# Side-chain recognition of a halobacterial nucleotidyltransferase domain protein by a minibinder

The target is a nucleotidyltransferase domain-containing protein from Halobacteria.

Target sequence: MATPDGVDSHTAAANAFVRRVEALDTEGLESLILFGSTARGEASGLDSDVDFLAVVGDDADRATIEDELRDAAYDVMLEHGPVVEVHVLSRSTFETRRDHPFVDRAVRDGDAYV

Starting binder sequence: PTEAEELQRAADAAGVPMEVKAAPNGYVFFKEFIIKLTIDQLRAVIELFTRVIATGRLSPSGRRYLERRIELLRERLAELEAAQ

Computed backbone of the complex, before any changes:
């Protein structure tokens, strides 16, 4: 029997989110990066979120992509329980913020998909 | 009535096309398509979420979830108000 709120639960939620986003085949989504405690294998309990950074092209319809990603996150949260946070940035904004220590560490330590 | 049912009724009364459901762990989650909401609907959802936070009954994760949703709604509201 799996631990409902342990590392396996957060990893299962992250994998489910990636699969749903891949099925969407969203135009303009350039990168999807899992980061934070789930990416490091340190997530525990419902107080740990599953964090994704989504990078979208500068010409993409960002607002529509955000709604599609949040809809997928909603389905995952209902199925698995952990909160799934999706942080959306344009490519140019993401590149400008690369000097920020937390963004840099997320990129270095994160698991990239898409 | 469950908390999700009460919140669903509040959303329906405000005319907001929002779905409210509970996950197996008891957490309540919300689905709305922010780009489809009017200024009045955005204000209604922000007010609803603010009241839920004010109850003090949310876990730290649930509080962060709603606080992030309010930020997104406020960003959209500001966009629409600037376009008026």
């Amino acid at each position: 029997m799996a631990t409902p709120d342990g590392v396996d639960s957060h990893t299962a939620a992250a994998n489910a989110f990636v699969r749903r986003v891949e099925a969407l085949d969203t135009e303009g989504l350039e990168s999807l990066i899992l980061f934070g405690s789930t990416a490091r294998g340190e997530a525990s309990g419902l107080d740990s979120d599953v964090d994704f950074l989504a990078v979208v092209g500068d010409d993409a319809d960002r607002a529509t992509i955000e709604d599609e990603l949040r809809d997928a996150a909603y389905d995952v949260m209902l199925e698995h329980g952990p909160v799934v946070e999706v942080h959306v940035l344009s490519r140019s904004t993401f590149e400008t913020r690369r000097d920020h220590p937390f963004v840099d560490r997320a990129v270095r330590d994160g698991d990239a998909y898409v | 009535p469950t908390e999700a049912e009460e919140l669903q009724r509040a959303a329906d009364a405000a005319g907001v096309p929002m779905e409210v459901k509970a996950a197996p762990n008891g957490y309540v989650f919300f689905k709305e398509f922010i780009i489809k909401l009017t200024i009045d609907q955005l204000r209604a959802v922000i007010e609803l979420f603010t009241r839920v936070i004010a109850t003090g009954r949310l876990s730290p994760s649930g509080r962060r979830y709603l606080e992030r949703r309010i930020e997104l709604l406020r960003e959209r509201l500001a966009e629409l108000e600037a376009a008026q």

All structures and binding effects described here are predicted by computation, not measured.

## 1. E32N and L72F

With E32N and L72F, the predicted interface is far worse than that of the starting design, which remains the incumbent, or best design so far. Binder loop residue E32 has no stable partner, while L72, in helix 3, rests against target R70. The mutant cannot be placed reliably on the target, and the effects of lost charge and added bulk cannot be separated.

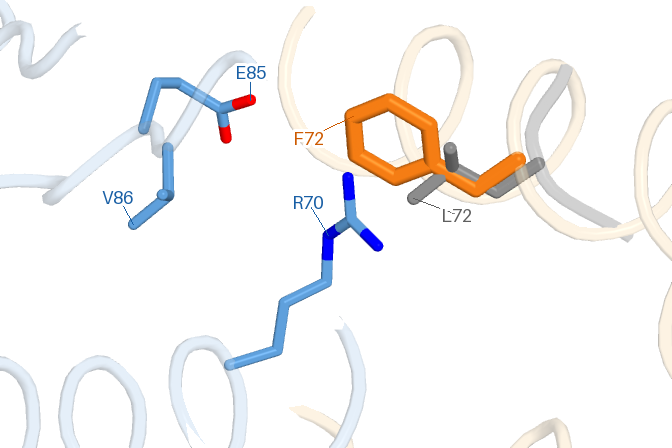
L72F near target R70, E85 and V86, with the old side chain in gray, the new one in orange and target residues in blue. Dashes in these pictures mark polar contacts in a single prediction; the text follows the consensus of the predictions, so the two can differ.

## 2. E19K

Carrying E19K, the binder is expected to attach far less firmly. In the incumbent, E19 in strand 1 lies against target Y74 and hydrogen-bonds to it. Lysine cannot accept a hydrogen bond from the tyrosine hydroxyl, a plausible cause, although the mutant's placement is uncertain.

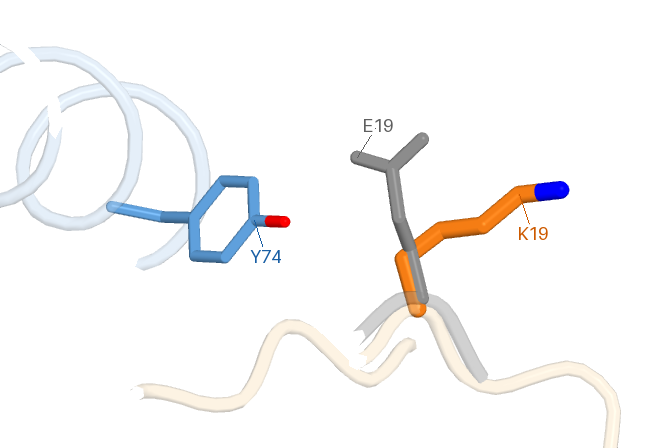
E19K beside target Y74, with the mutant overlaid on the incumbent.

## 3. E19D

In predicted binding, E19D is a step backward. Aspartate retains the charge, the hydrogen bond and the packing against target Y74, so the contacts do not explain the loss. The shorter side chain may reach its partner with poorer geometry.

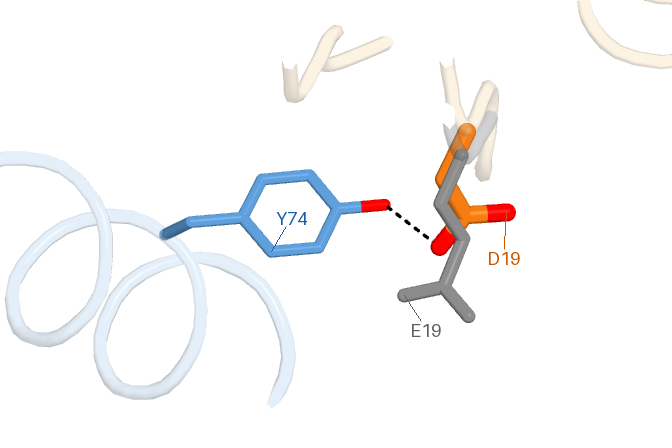
E19D beside target Y74.

## 4. R69W

The R69W mutant's computed affinity is lower than the incumbent's. Binder R69, in helix 3, sits close to target R70, another positive charge. Tryptophan removes that pairing but yields no dependable bound arrangement, so its large, rigid ring may cost more than the relief is worth.

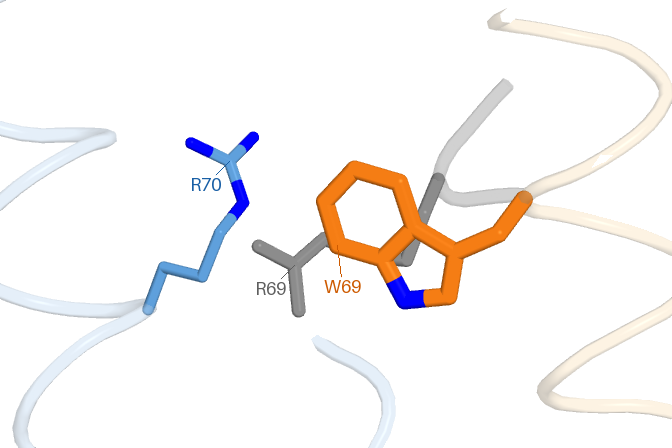
R69W beside target R70.

## 5. K31L and F33N

With K31L and F33N, modelled binding drops sharply. Binder K31, in strand 2, forms a salt bridge with target D71 and leans on target Y74, while F33, in the following loop, covers target D67 and D71. The new contacts are uncertain. Leucine cannot make the bridge and asparagine offers less surface, so either change could be responsible.

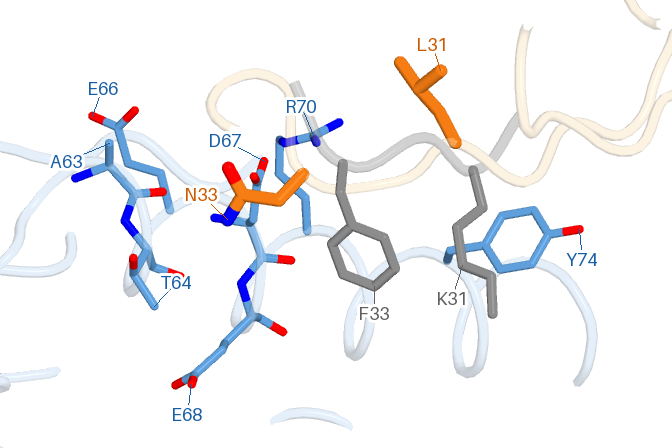
K31L and F33N overlaid on the incumbent, among target residues including D67, R70 and Y74.

## 6. V20Y

The predicted interface for V20Y is far worse than the incumbent's. Binder V20, in strand 1, only grazes target Y74, and the mutant has no reliable placement, so contacts explain little. A bulky ring here may disturb the binder's own packing.

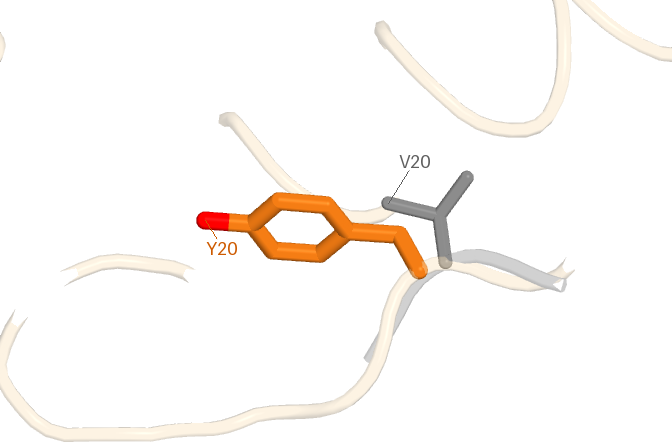
V20Y overlaid on the incumbent, with no target residue near enough to be drawn.

## 7. E32K

Carrying E32K, the binder is predicted to hold the target much less firmly. Binder E32 has no persistent contact to lose, and where the lysine settles is unclear. One possibility is that a positive charge in this loop repels nearby target R70.

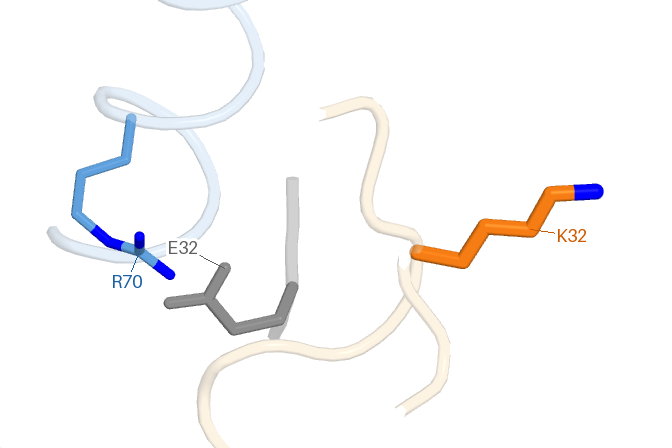
E32K near target R70, with the mutant overlaid on the incumbent.

## 8. E19V and F33P

Together, E19V and F33P are a setback for predicted binding. Valine cannot reproduce the hydrogen bond from binder E19 to target Y74. Proline constrains the loop and removes the ring that lies on target D67 and D71. The mutant's complex is poorly defined, and neither change can be singled out.

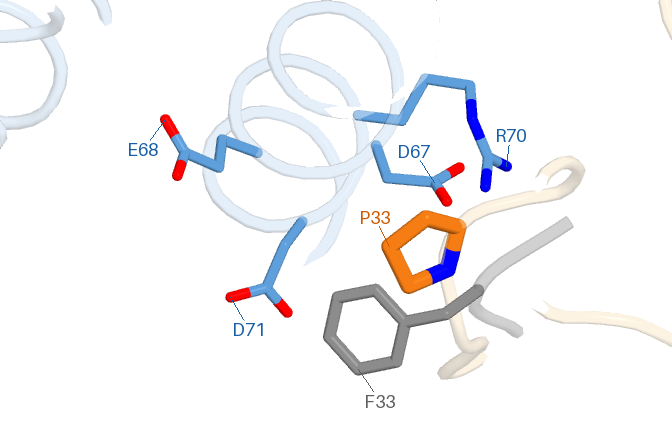
F33P overlaid on the incumbent, near target D67, E68, R70 and D71.

## 9. F29Y

The F29Y mutant's modelled affinity is far lower than the incumbent's. Binder F29, in strand 2, nestles in a hydrophobic patch formed by target Y74, M77, L78 and V83. Burying a hydroxyl is costly unless it finds a hydrogen-bond partner. It may find none in this background, though the mutant's structure is too uncertain to tell.

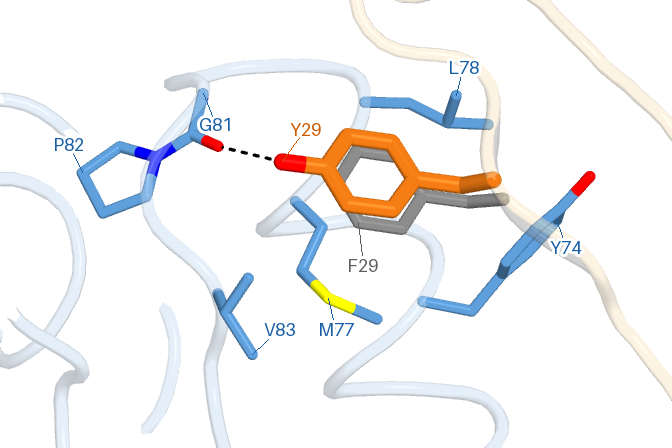
F29Y among target Y74, M77, L78, G81, P82 and V83.

## 10. Y27N and I35S

With Y27N and I35S, computed binding rises. In strand 2, binder Y27 rests on target L46, whereas N27 hydrogen-bonds to the backbone of target G81. In the loop, binder I35 touches target A63 and bonds through its backbone to target D67, whereas S35 offers D67 a side-chain hydrogen bond.

Both changes replace a large, mostly nonpolar group with a small polar one that finds a partner, and either may supply the gain. This mutant becomes the incumbent.

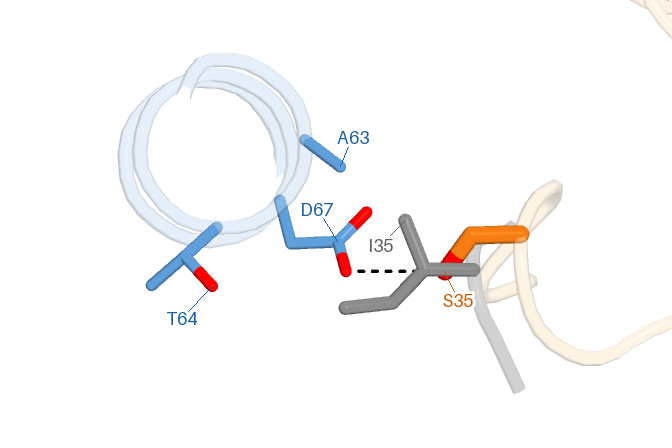
I35S beside target A63, T64 and D67.

## 11. F30D

The interface predicted for F30D is far worse than the new incumbent's. Binder F30, in strand 2, merely brushes target Y74, and the mutant gives no trustworthy contacts. Aspartate is charged and a poor strand former, so it may unsettle the segment that presents binder F29 and K31.

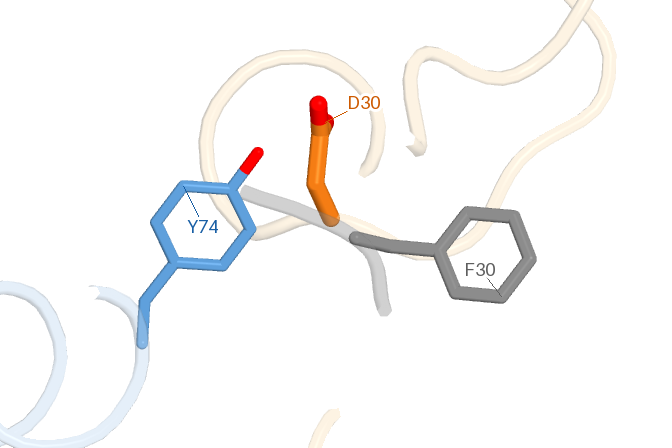
F30D near target Y74, with the mutant overlaid on the incumbent.

## 12. K21F

Carrying K21F, the binder is expected to attach far more weakly. Binder K21, in strand 1, lies along target L78, and phenylalanine reaches both L78 and Y74. However, binder E19 and F29 lose their packing on target Y74, and binder A23 loses target L78. The ring seems to win its contact by crowding out its neighbours.

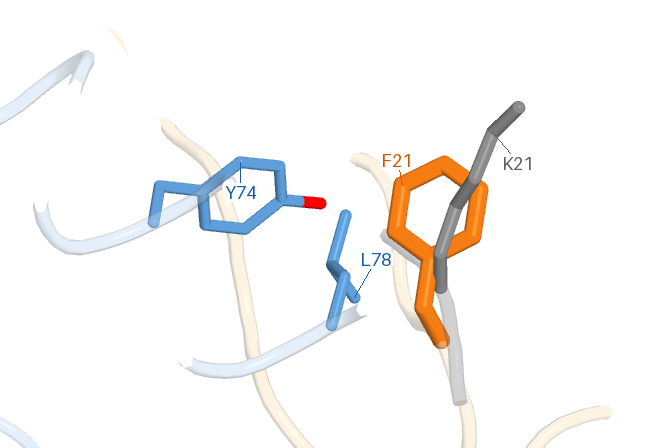
K21F beside target Y74 and L78.

## 13. F29Y

In predicted binding, F29Y is an improvement over the incumbent, which now carries N27 and S35. The ring keeps its seat on target Y74, M77, L78 and V83, and the hydroxyl bonds to the backbone of target G81. Binder N27 gives up its own bond to G81, and binder S61 loses one to target D49.

The same change fared very badly in mutant 9, so its value depends on the background. Removing the bulky Y27 from the same strand may let the hydroxyl reach its partner, although a role for I35S cannot be excluded. F29Y is carried forward.

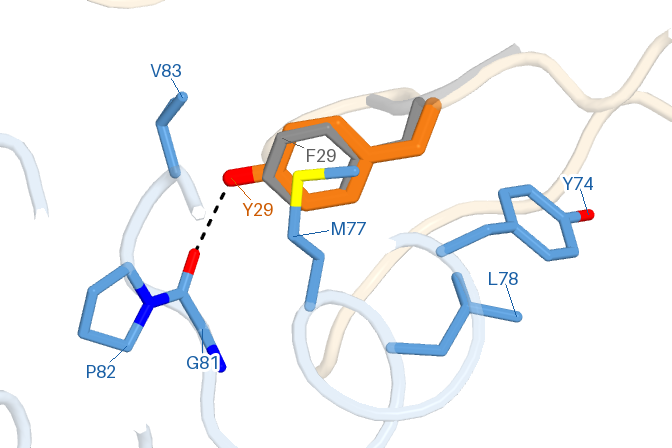
F29Y surrounded by target Y74, M77, L78, G81, P82 and V83.

## 14. R69E

The R69E mutant's predicted affinity is higher than the incumbent's. Where binder R69 faces target R70 with a like charge, glutamate makes a salt bridge. The binder's loop also engages R70: E32 adds a salt bridge and a backbone hydrogen bond, and I34 settles against it. Binder R68 is no longer close to that charge, while binder P60 loses touch with target D47.

Relief of repulsion and new attraction are both plausible sources of the gain. This mutant becomes the incumbent.

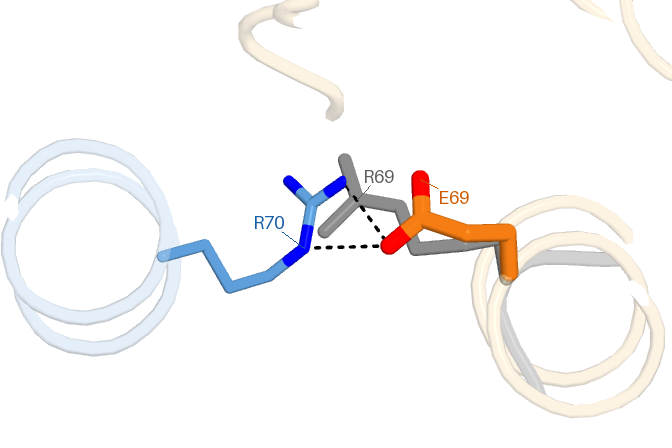
R69E beside target R70.

## 15. E69L

With E69L, modelled binding holds about steady, and the incumbent keeps E69. Leucine makes only glancing contact with target R70. The salt bridge from position 69 disappears, as do both links from binder E32 to R70.

Since these losses cost so little, the gain in mutant 14 probably owes more to removing the arginine than to adding bridges. Tryptophan also removes it in mutant 4, but that side chain is much larger and is tried in a different background.

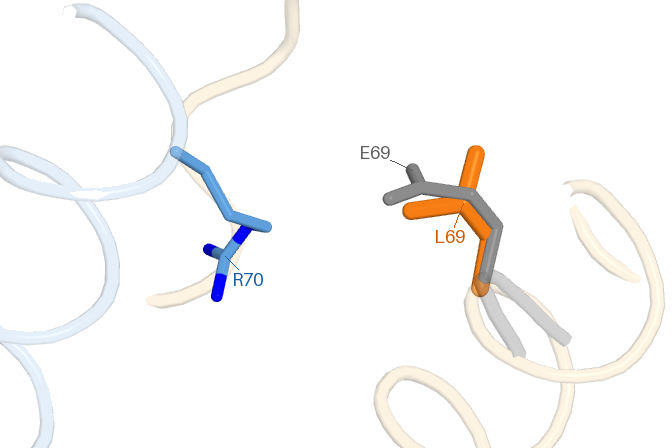
E69L beside target R70.

## 16. K31E

The computed interface for K31E is far worse than the incumbent's. Glutamate still rests on target Y74, but the salt bridge with target D71 becomes an encounter between negative charges. Binder E19 also loses its packing on target Y74, binder E32 its backbone bond to target R70, and binder R68 its contact with target E85.

New contacts from binder N25 and S61 to target L46 do not compensate. Turning attraction into repulsion is the likely cause, and K31 is retained.

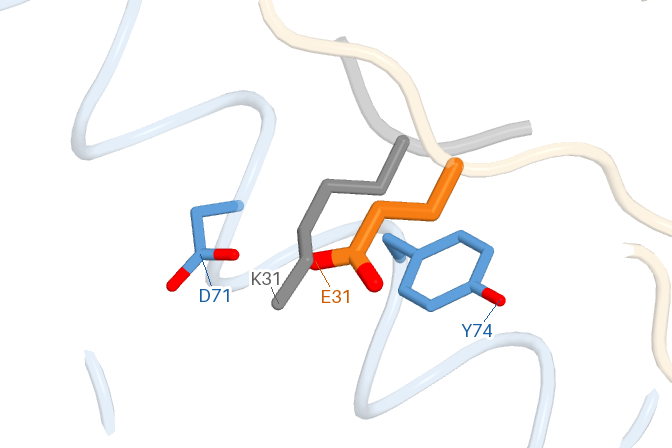
K31E beside target D71 and Y74.

## What the target asks of a binder

The best design overall is mutant 14, which carries Y27N, F29Y, I35S and R69E and is predicted to bind far better than the start, with a confidently modelled interface.

Final binder sequence: PTEAEELQRAADAAGVPMEVKAAPNGNVYFKEFISKLTIDQLRAVIELFTRVIATGRLSPSGRRYLEREIELLRERLAELEAAQ

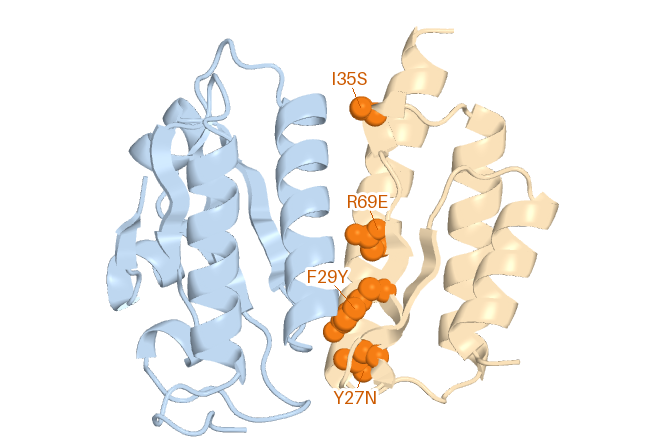
The final complex, with the target in pale blue, the binder in pale orange and the side chains that differ from the start as orange spheres.

The predictions favor an aromatic ring at binder position 29, seated on target Y74, M77, L78 and V83, with binder Y65 covering part of the same patch. Tyrosine at 29 adds a bond to the backbone of target G81, but is preferred only with the small polar N27 and S35 in place. At the patch's edge, they favor glutamate over aspartate or lysine at binder position 19, and lysine over phenylalanine at 21.

Around the patch, they favor compatible charges: lysine at binder position 31 opposite target D71, and glutamate or leucine at 69 opposite target R70. In the final model, binder F33, I34 and S35 hold target D67, while binder R64 pairs with target D49.

They disfavor a negative charge at binder position 31, a positive charge at 32 or 69, and, at least in the starting background, tryptophan at 69. They also favor keeping binder V20 and F30, which scarcely meet the target but may support the strands that do.